Fitting a nanobody to dehydrogenase/reductase SDR family member 6

A phenylalanine stands out on one loop of dehydrogenase/reductase SDR family member 6, a large aromatic ring just after a run of glycines. That loop and its neighbouring helices formed the site for a nanobody, which began by making most of its contacts through its third binding loop, CDR3, and a few through CDR2 and the framework. All structures and binding outcomes here came from computer prediction and were not measured.

The target sequence: MGKLDGKIALITGGSEGIGFATAQRFLAEGATHLFITGRRKEVVDEAVTKLGGKNVTAIQGDTSNLDDLDKLYSLIRKEQGRLDILFANAGGGTFAQLGSITEKHFDDTFNVNVKGVLFTVQKALPIFTDGGSIILNGSTVSVKGVPDMSVYCATKAAIRSFARCWAVDLKERKIRVNTLSPGAIDTPAFRSLGCTEEEKKAFIATTVMNRIGEPDEIAKAVVFLASDDSSYVTAIELFVDGGRSQI

The starting nanobody: QVQLQESGGGLVAAGGSLRLSCAASGNTFSDYNMGWYRQAPGKERELVASIPSDDATYYADSVKGRFTISRDNAKNTVYLAMASLKPEDTAVYYCAASDRVDLDPYGPKLFPYQYWGQGTQVTVSS

This is the structural model for those sequences.
């Protein structure tokens, strides 16, 4: 008997990294059907194959594109009719030095991390089950400063504010809304860092646990927030970061 | 998906100049963050310069004032103009590209790149 038995879930950005590990864990916990999205068709198609190809539907799309979101929710409505769990995990950014930030850089970053999350959640609501769970992917940088990433960091602060506001706005529907904020996790993104091993080691040493986390350690926290185990948890930011942001 | 091909490496005397080119495949090149990395013999790969899609540039301290990164979106190409070359600039130079990536960032040095070229050798003789 899995923690997500009978649940229909959507994971945006579900084709690699944390999103993919969460997709694996959702199916292992008994989710009846899982929808995943990603921008790169070949990566999304490969993810479905790795997930076993059953009870999972991949939709290629960009969550910053409102037409793509409409197509996504039309398909979910047609295939399953409802949605119980939403993990709004898609996001991203690049760096720009303060003094050189362009309008395009700002718009690109906010369009995916803020606008995209807003409309991913809002467009889900007509088919979203009362008593369901919404999890927004944050970051430790919602509360920490990072050089040359101020626009990106601001969007992650906005995400935790969304969770608080939407927990209030959706209270009559008994929908819980929480932020999950991962730290350093062993993903393809982390392995592709353009830094020295000494720099990577120094970064890891900033965690209390002196190691990076595994994707499944994040996925388990997402399952907790998605399941009835967290029935009295809403509006929080749950840091899963080896203690980095608390000290 | 992006494929990257570097060119323009070679042997040059100290004080000389070279211009590296990196040709990228794909219609959406203009949306990519592009970078140049290098790996000297016996050393780890390091970021040399980067140019996000909006032409804001970053340079490592060791190359500021000597190297210039630029891009030509019409030709899907990024360049690294290297002047006043020193023997310590000897390395394999790699072109790298990324679209947006979501992680716990730590600035340009801890920024992941999804696509990499095979590298081009630059040798600066003393």
């Amino acid at each position: 008997m899995g923690k997500l038995d009978g649940k229909i879930a959507l994971i945006t950005g579900g084709s690699e990294g944390i999103g993919f590990a969460t997709a694996q864990r959702f199916l292992a916990e008994g989710a009846t059907h899982l929808f995943i999205t990603g921008r790169r068709k070949e990566v999304v198609d490969e993810a479905v194959t790795k997930l076993g190809g059953k009870n999972v539907t991949a939709i290629q799309g960009d969550t910053s594109n409102l037409d793509d979101l409409d197509k996504l929710y039309s398909l979910i409505r047609k295939e399953q009719g409802r949605l119980d769990i939403l993990f709004a995990n898609a996001g991203g950014g690049t760096f720009a030095q303060l003094g050189s930030i362009t309008e395009k850089h700002f718009d690109d970053t906010f369009n995916v991390n803020v606008k995209g999350v807003l409309f991913t959640v809002q467009k889900a609501l007509p088919i979203f089950t009362d008593g369901g769970s919404i999890i927004l992917n944050g970051s430790t940088v919602s509360v920490k400063g990072v050089p040359d990433m101020s626009v990106y960091c601001a969007t992650k602060a906005a995400i935790r504010s969304f969770a608080r506001c939407w927990a209030v706005d959706l209270k009559e529907r008994k929908i819980r809304v929480n932020t999950l904020s991962p730290g350093a996790i062993d993903t393809p993104a982390f392995r592709s860092l353009g830094c020295t091993e000494e720099e990577k080691k120094a970064f890891i040493a900033t965690t209390v646990m002196n190691r990076i986390g595994e994707p499944d350690e994040i996925a388990k926290a997402v399952v907790f927030l998605a399941s009835d185990d967290s029935s009295y948890v809403t509006a929080i930011e749950l840091f899963v970061d080896g203690g980095r942001s608390q000290i | 998906q992006v494929q990257l091909q570097e060119s323009g490496g070679g042997l040059v005397a100290a004080g000389g100049s070279l211009r590296l080119s990196c040709a990228a495949s794909g219609n959406t090149f203009s949306d990519y963050n592009m970078g140049w990395y290098r790996q000297a013999p016996g050393k780890e790969r390091e970021l040399v310069a980067s140019i996000p899609s909006d032409d804001a540039t970053y340079y490592a301290d060791s190359v500021k004032g000597r190297f210039t990164i630029s891009r030509d979106n019409a030709k899907n190409t990024v360049y690294l103009a290297m002047a006043s070359l020193k023997p310590e600039d000897t390395a394999v130079y790699y072109c790298a590209a990324s679209d947006r990536v979501d992680l716990d960032p730590y600035g340009p040095k801890l920024f992941p790149y999804q696509y990499w070229g095979q590298g081009t050798q630059v040798t600066v003789s003393s």

Residues are numbered sequentially along each chain, without antibody numbering.

The first candidate swapped aspartate 54 to glutamate in CDR2 and tyrosine 106 to serine in CDR3. Asp54 had rested against the target's His105, and Tyr106 against its Phe203. Predicted affinity fell sharply, and no reliable pose emerged. Serine cannot replace an aromatic ring's surface, which may explain the loss, though the longer acid could have contributed.

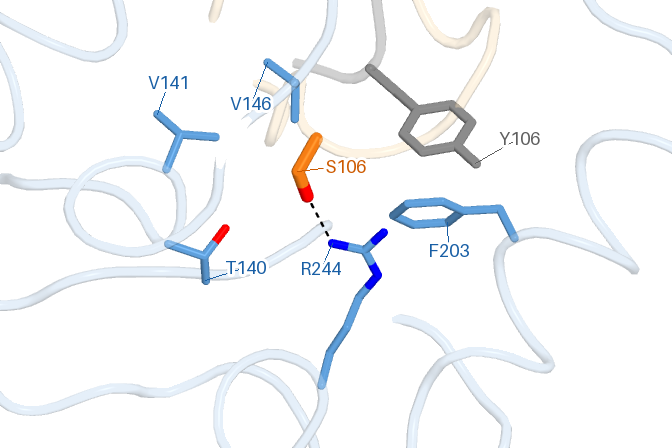
Tyrosine 106 to serine near the target's Val141 and Phe203, with the old side chain gray, the new one orange and target residues blue. The close-ups each come from a single predicted structure, whose polar contacts are dashed; a bond that most other predictions lack is treated as absent in the text.

The next candidate changed valine 101 to threonine and proline 105 to aspartate, both in CDR3. Val101 had grazed the target's Gly91 to Gly93, while Pro105 lay against its Met149 and Tyr152. This nanobody was predicted to hold on far more loosely than the starting design. Thr101 made a backbone hydrogen bond with the target's Gly93, and Asp105 bonded to its Thr140 and formed a salt bridge with its Arg244. Those polar links probably could not repay the cost of putting a charge where nonpolar packing had been.

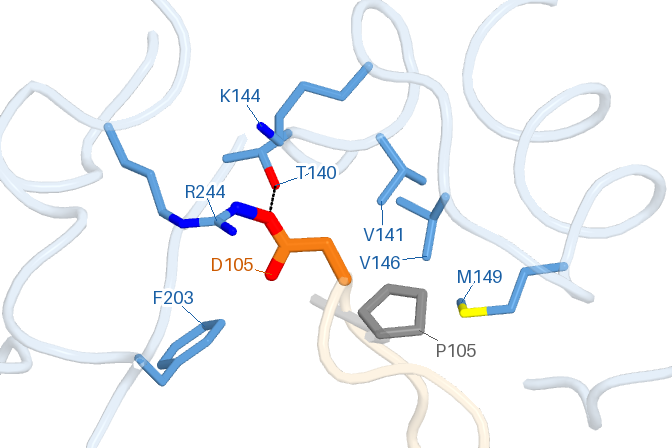
Proline 105 to aspartate, with the target's Thr140, Met149 and Arg244.

Aspartate 104 to glutamate came with tyrosine 113 to histidine. These CDR3 residues had only brushed the target, Asp104 at Ser139 and Tyr113 at Phe95 and Ser192. The variant was dropped, with weaker predicted binding. Glu104 hydrogen-bonded to the target's Tyr152 and His113 made a backbone bond with its Ser192, but the binder's Pro112 lost its packing on that serine. The contacts did not clearly explain the decline.

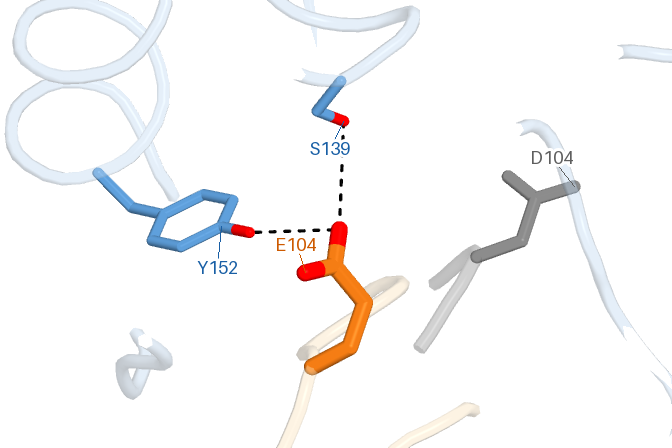
Aspartate 104 to glutamate by the target's Ser139 and Tyr152, with the old binder laid onto the new pose.

Another candidate paired aspartate 54 to threonine with aspartate 104 to glutamate, altering the residues beside the target's His105 and Ser139, respectively. Set against the starting design, its predicted binding was superior, and it became the best design so far. Thr54 packed on the target's Lys104 and His105 and made a hydrogen bond involving backbone with its Thr102, while Glu104 bonded to its Ser139. Threonine may suit that helix by offering both a methyl and a hydroxyl, and glutamate has extra reach. Since Glu104 had also appeared in a weaker variant, its effect seemed to depend on its company.

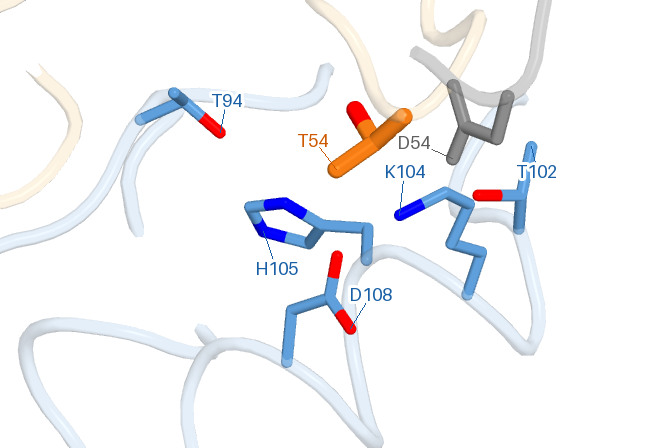
Aspartate 54 to threonine, with the target's Thr102, Lys104 and His105.

On that new base came threonine 54 to isoleucine and arginine 100 to leucine. Thr54 had those contacts around the target's His105, and CDR3's Arg100 had a salt bridge with the target's Glu16 while lying against its like-charged Arg40. Computed affinity dropped steeply. Ile54 found no stable contact, and Leu100 only skimmed the target's Gly91 to Thr94. Both positions probably lost useful polar chemistry without gaining packing in return.

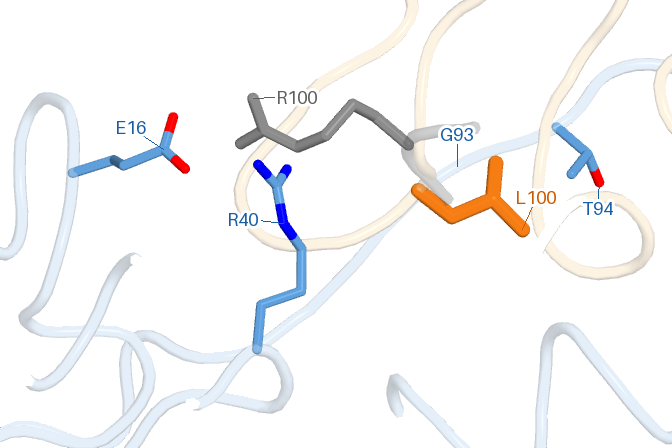
Arginine 100 to leucine, near the target's Glu16 and Arg40.

Valine 101 to glutamine was tried with glycine 107 to phenylalanine. Val101 shared a backbone hydrogen bond with the target's Gly93, and Gly107, also in CDR3, lightly touched its Phe95 and Met149. The modelled grip was much looser than that of the best design so far. Gln101 kept the backbone bond, and Phe107 packed among the target's Phe190, Leu193 and Phe203. However, the pose shifted, and the binder lost its hydrogen bonds from Thr54 and Glu104. The ring may have made room for itself by displacing the nanobody.

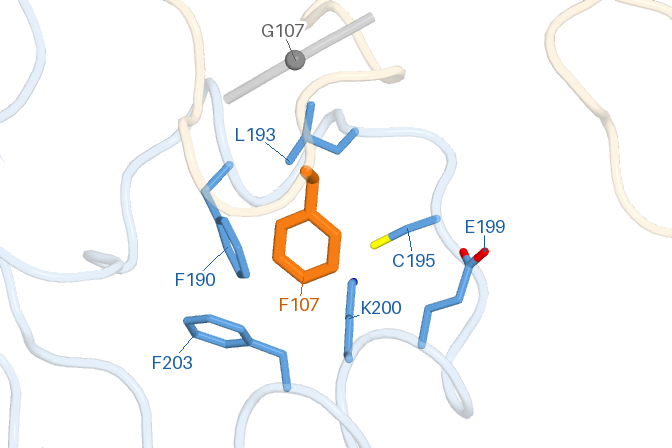
Glycine 107 to phenylalanine among the target's Phe190, Leu193 and Phe203, with the old binder laid onto the new pose.

The following candidate changed glutamate 104 to valine and leucine 110 to valine. Glu104 had bonded to the target's Ser139, and CDR3's Leu110 had nestled against its Leu193, Cys195 and Phe203. This one was discarded, with far poorer predicted binding and no trustworthy pose. Valine's side chain cannot hydrogen-bond and is shorter than leucine's, so either swap could have removed an anchor.

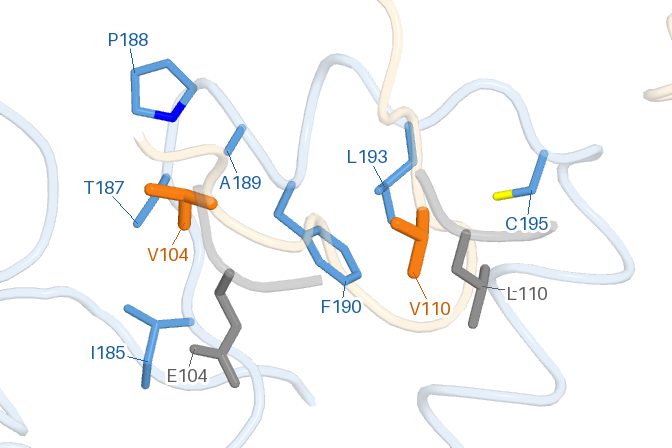
Glutamate 104 to valine and leucine 110 to valine, laid onto the earlier design's pose near the target's Phe190, Leu193 and Cys195.

Aspartate 102 to methionine accompanied leucine 110 to isoleucine. In CDR3, Asp102 had just reached the target's Arg39, Gly91 and Gly92, while Leu110 sat on the hydrophobic patch around its Leu193. Beside the best design so far, predicted binding was greatly inferior, and the pose was unresolved. Isoleucine branches closer to the backbone than leucine, so shape may matter here, although losing the small acid could equally have been responsible.

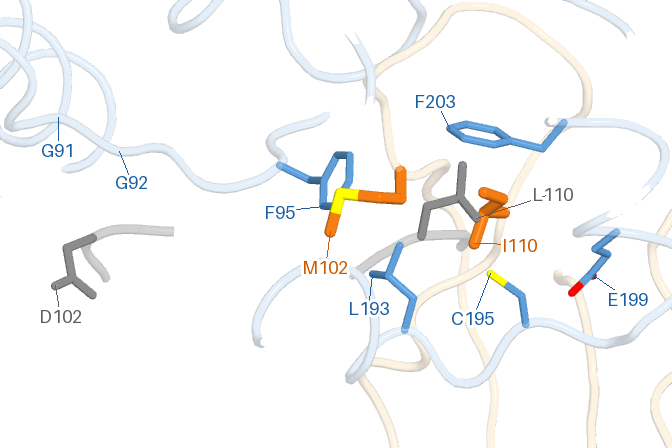
Leucine 110 to isoleucine and aspartate 102 to methionine, with the target's Gly91, Leu193 and Phe203.

Next came proline 52 to isoleucine in CDR2 and proline 105 to valine in CDR3. Pro52 had packed on the target's Thr94 and Phe95, and Pro105 on its Gly93, Thr94, Met149 and Tyr152. Predicted affinity rose, making this the best design so far. Ile52 kept the same partners, and Val105 retained Gly93 and Met149. The binder's Thr54 now hydrogen-bonded to the target's His105 instead of Thr102 and packed on its Asp108, while the binder's Asp55 met the target's Lys104. Replacing rigid prolines with other nonpolar residues may have let the loops settle, though neither swap could be credited alone.

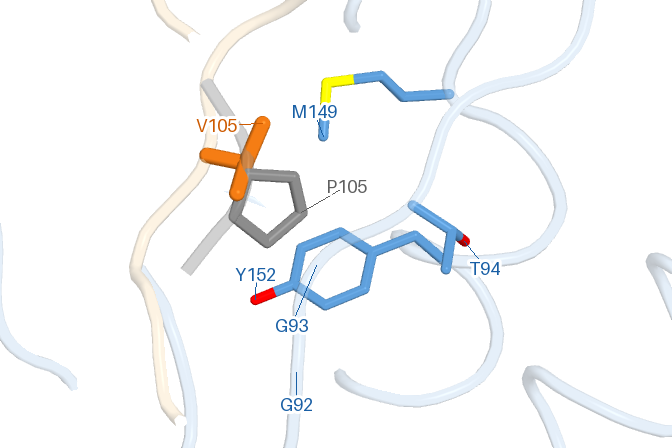
Proline 105 to valine, with the target's Gly93, Met149 and Tyr152.

From there, a candidate swapped aspartate 99 to glutamine and glutamate 104 to methionine. CDR3's Asp99 had formed a salt bridge with the target's Arg40, and Glu104 a hydrogen bond with its Ser139. The nanobody was expected to hold on far more weakly, and no dependable pose was found. Removing both acids probably undid both links.

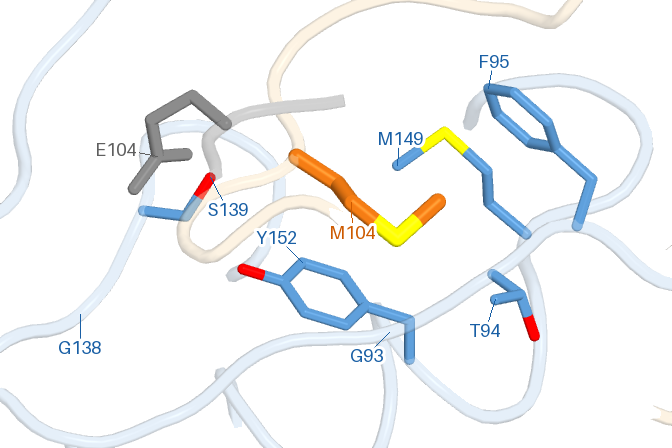
Glutamate 104 to methionine, near the target's Ser139 and Tyr152.

Threonine 54 to serine was combined with proline 108 to glycine. Thr54 had engaged the target's His105 and Asp108, and CDR3's Pro108 had leaned on its Phe95. The variant was set aside, with much worse computed binding and an uncertain pose. Serine keeps the hydroxyl but lacks the methyl, and glycine gives up proline's ring and stiffness, so lost packing or a floppier loop could have been the cause.

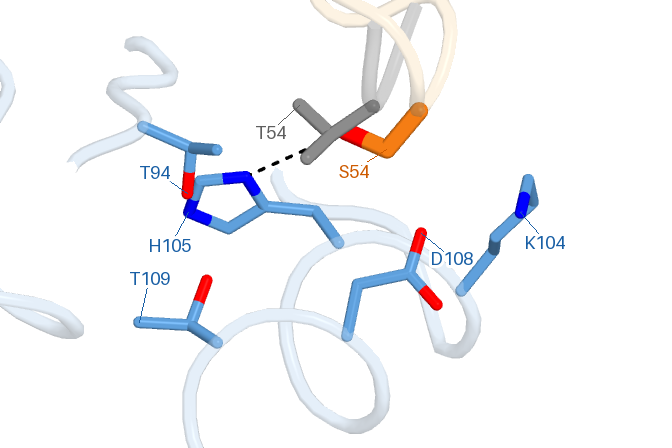
Threonine 54 to serine, by the target's His105 and Asp108.

Within CDR2, serine 50 to glycine went with tyrosine 58 to phenylalanine. Ser50 had grazed the target's Phe95, and Tyr58 had packed on it. Compared with the best design so far, predicted binding was far weaker. Gly50 still grazed that ring, and Phe58 kept it while adding the target's Gln97 and Asp148. Elsewhere, the binder's Asp55 and Pro112 lost packing on the target's Lys104 and Ser192, respectively. These modest changes did not explain so large a fall.

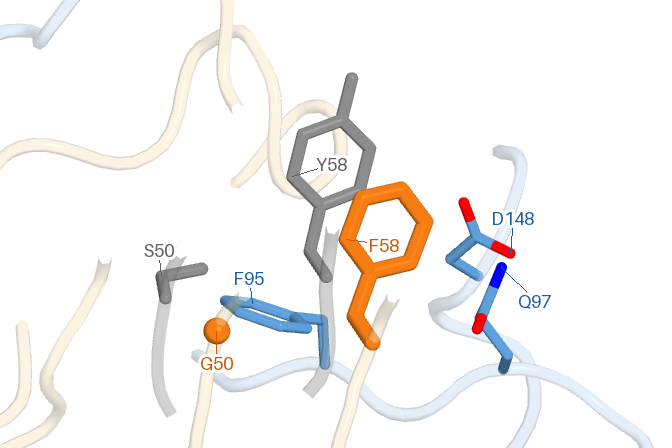
Tyrosine 58 to phenylalanine and serine 50 to glycine, with the target's Phe95, Gln97 and Asp148.

Another candidate changed serine 53 to threonine and aspartate 102 to histidine. CDR2's Ser53 had brushed the target's Lys104 and Asp108, while Asp102 packed on its Ala90 and Gly91 and bonded to the Gly91 backbone. Modelled affinity went down sharply. Thr53 had no lasting contact, His102 bonded to the backbone of the target's Asn89 instead, and the pose moved, breaking the binder's Thr54 hydrogen bond. Histidine may have been too bulky for a spot so close to the target's backbone.

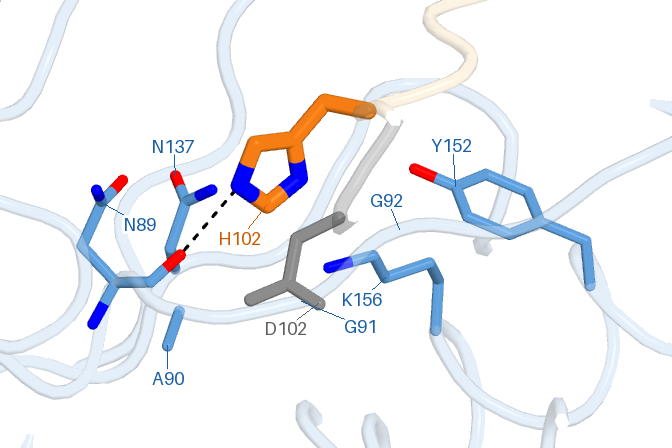
Aspartate 102 to histidine by the target's Asn89 and Gly91, with the old binder laid onto the new pose.

Aspartate 55 to glycine was paired with glycine 107 to glutamate. Asp55 had rested on the target's Lys104, and Gly107 had lightly touched its Met149. The predicted hold was far looser than that of the best design so far, with no convincing pose. As with phenylalanine, position 107 may have lacked room for a side chain, though the lost Asp55 contact could also have mattered.

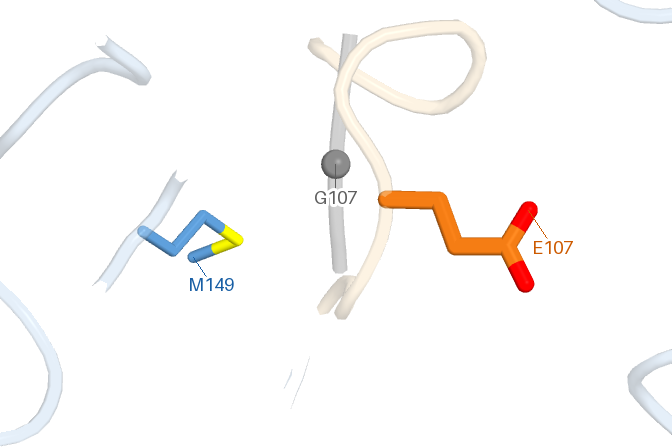
Glycine 107 to glutamate, beside the target's Met149.

Valine 101 to threonine returned alongside leucine 110 to phenylalanine. Val101 had skimmed the target's Gly91 to Gly93, and Leu110 had packed on its Leu193, Cys195 and Phe203. This variant was passed over, since its predicted binding was worse. Thr101 bonded to the target's Arg39 and Gly93 backbone, and Phe110 kept leucine's partners and added Glu199. Meanwhile, the binder's Thr54 lost its hydrogen bond and Asp55 its packing, suggesting that gains in CDR3 came at CDR2's expense.

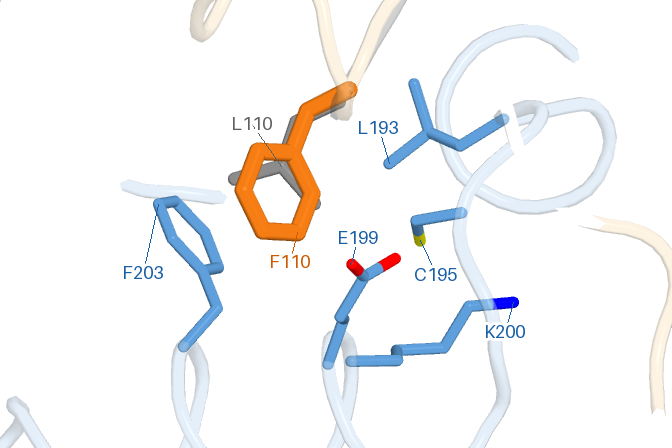
Leucine 110 to phenylalanine, with the target's Leu193, Cys195, Glu199 and Phe203.

The best design overall carried proline 52 to isoleucine, aspartate 54 to threonine, aspartate 104 to glutamate and proline 105 to valine. It was predicted to bind far better than the start, with a confidently modelled interface.

Its sequence: QVQLQESGGGLVAAGGSLRLSCAASGNTFSDYNMGWYRQAPGKERELVASIISTDATYYADSVKGRFTISRDNAKNTVYLAMASLKPEDTAVYYCAASDRVDLEVYGPKLFPYQYWGQGTQVTVSS

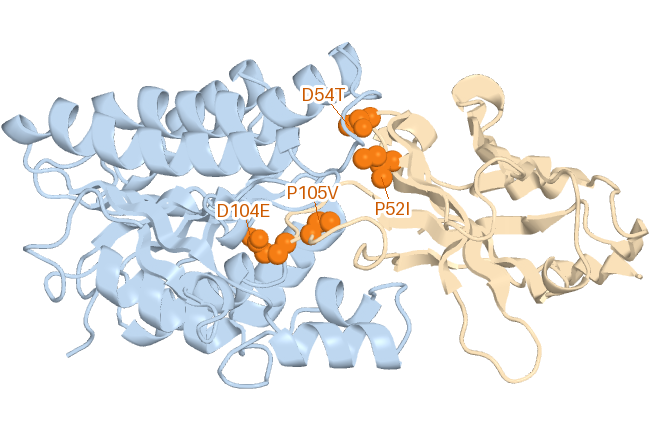
The whole final complex, with the target pale blue, the binder pale orange and side chains that differ from the start as orange spheres.

Because swaps always came in pairs, preferences at single positions remain inferences. The predictions favor surrounding the target's Phe95 with nonpolar and aromatic side chains, supplied by the binder's Ile52, Tyr58, Pro108 and Phe111. They also favor the binder's Tyr106 against the target's Val141 and Phe203, a small nonpolar residue at binder position 105 against Met149, and leucine at position 110 against Leu193, Cys195 and Phe203.

Among polar contacts, they favor the binder's Thr54 at the target's His105, Asp99 at Arg40, Asp102 at the Gly91 backbone and Glu104 at Ser139. The binder's Lys109 adds a salt bridge with the target's Glu199, and its Phe111 and Tyr113 pair backbone to backbone with the target's Gly194 and Ser192.

On the binder, the predictions argue against adding a large side chain at 107, a charge at 105 or bulk at 102, against nonpolar replacements at 104, and against reshaping Leu110 or shrinking Tyr106. Extra contacts often accompanied weaker predicted binding, so the favored design is one that keeps CDR2 and CDR3 seated together.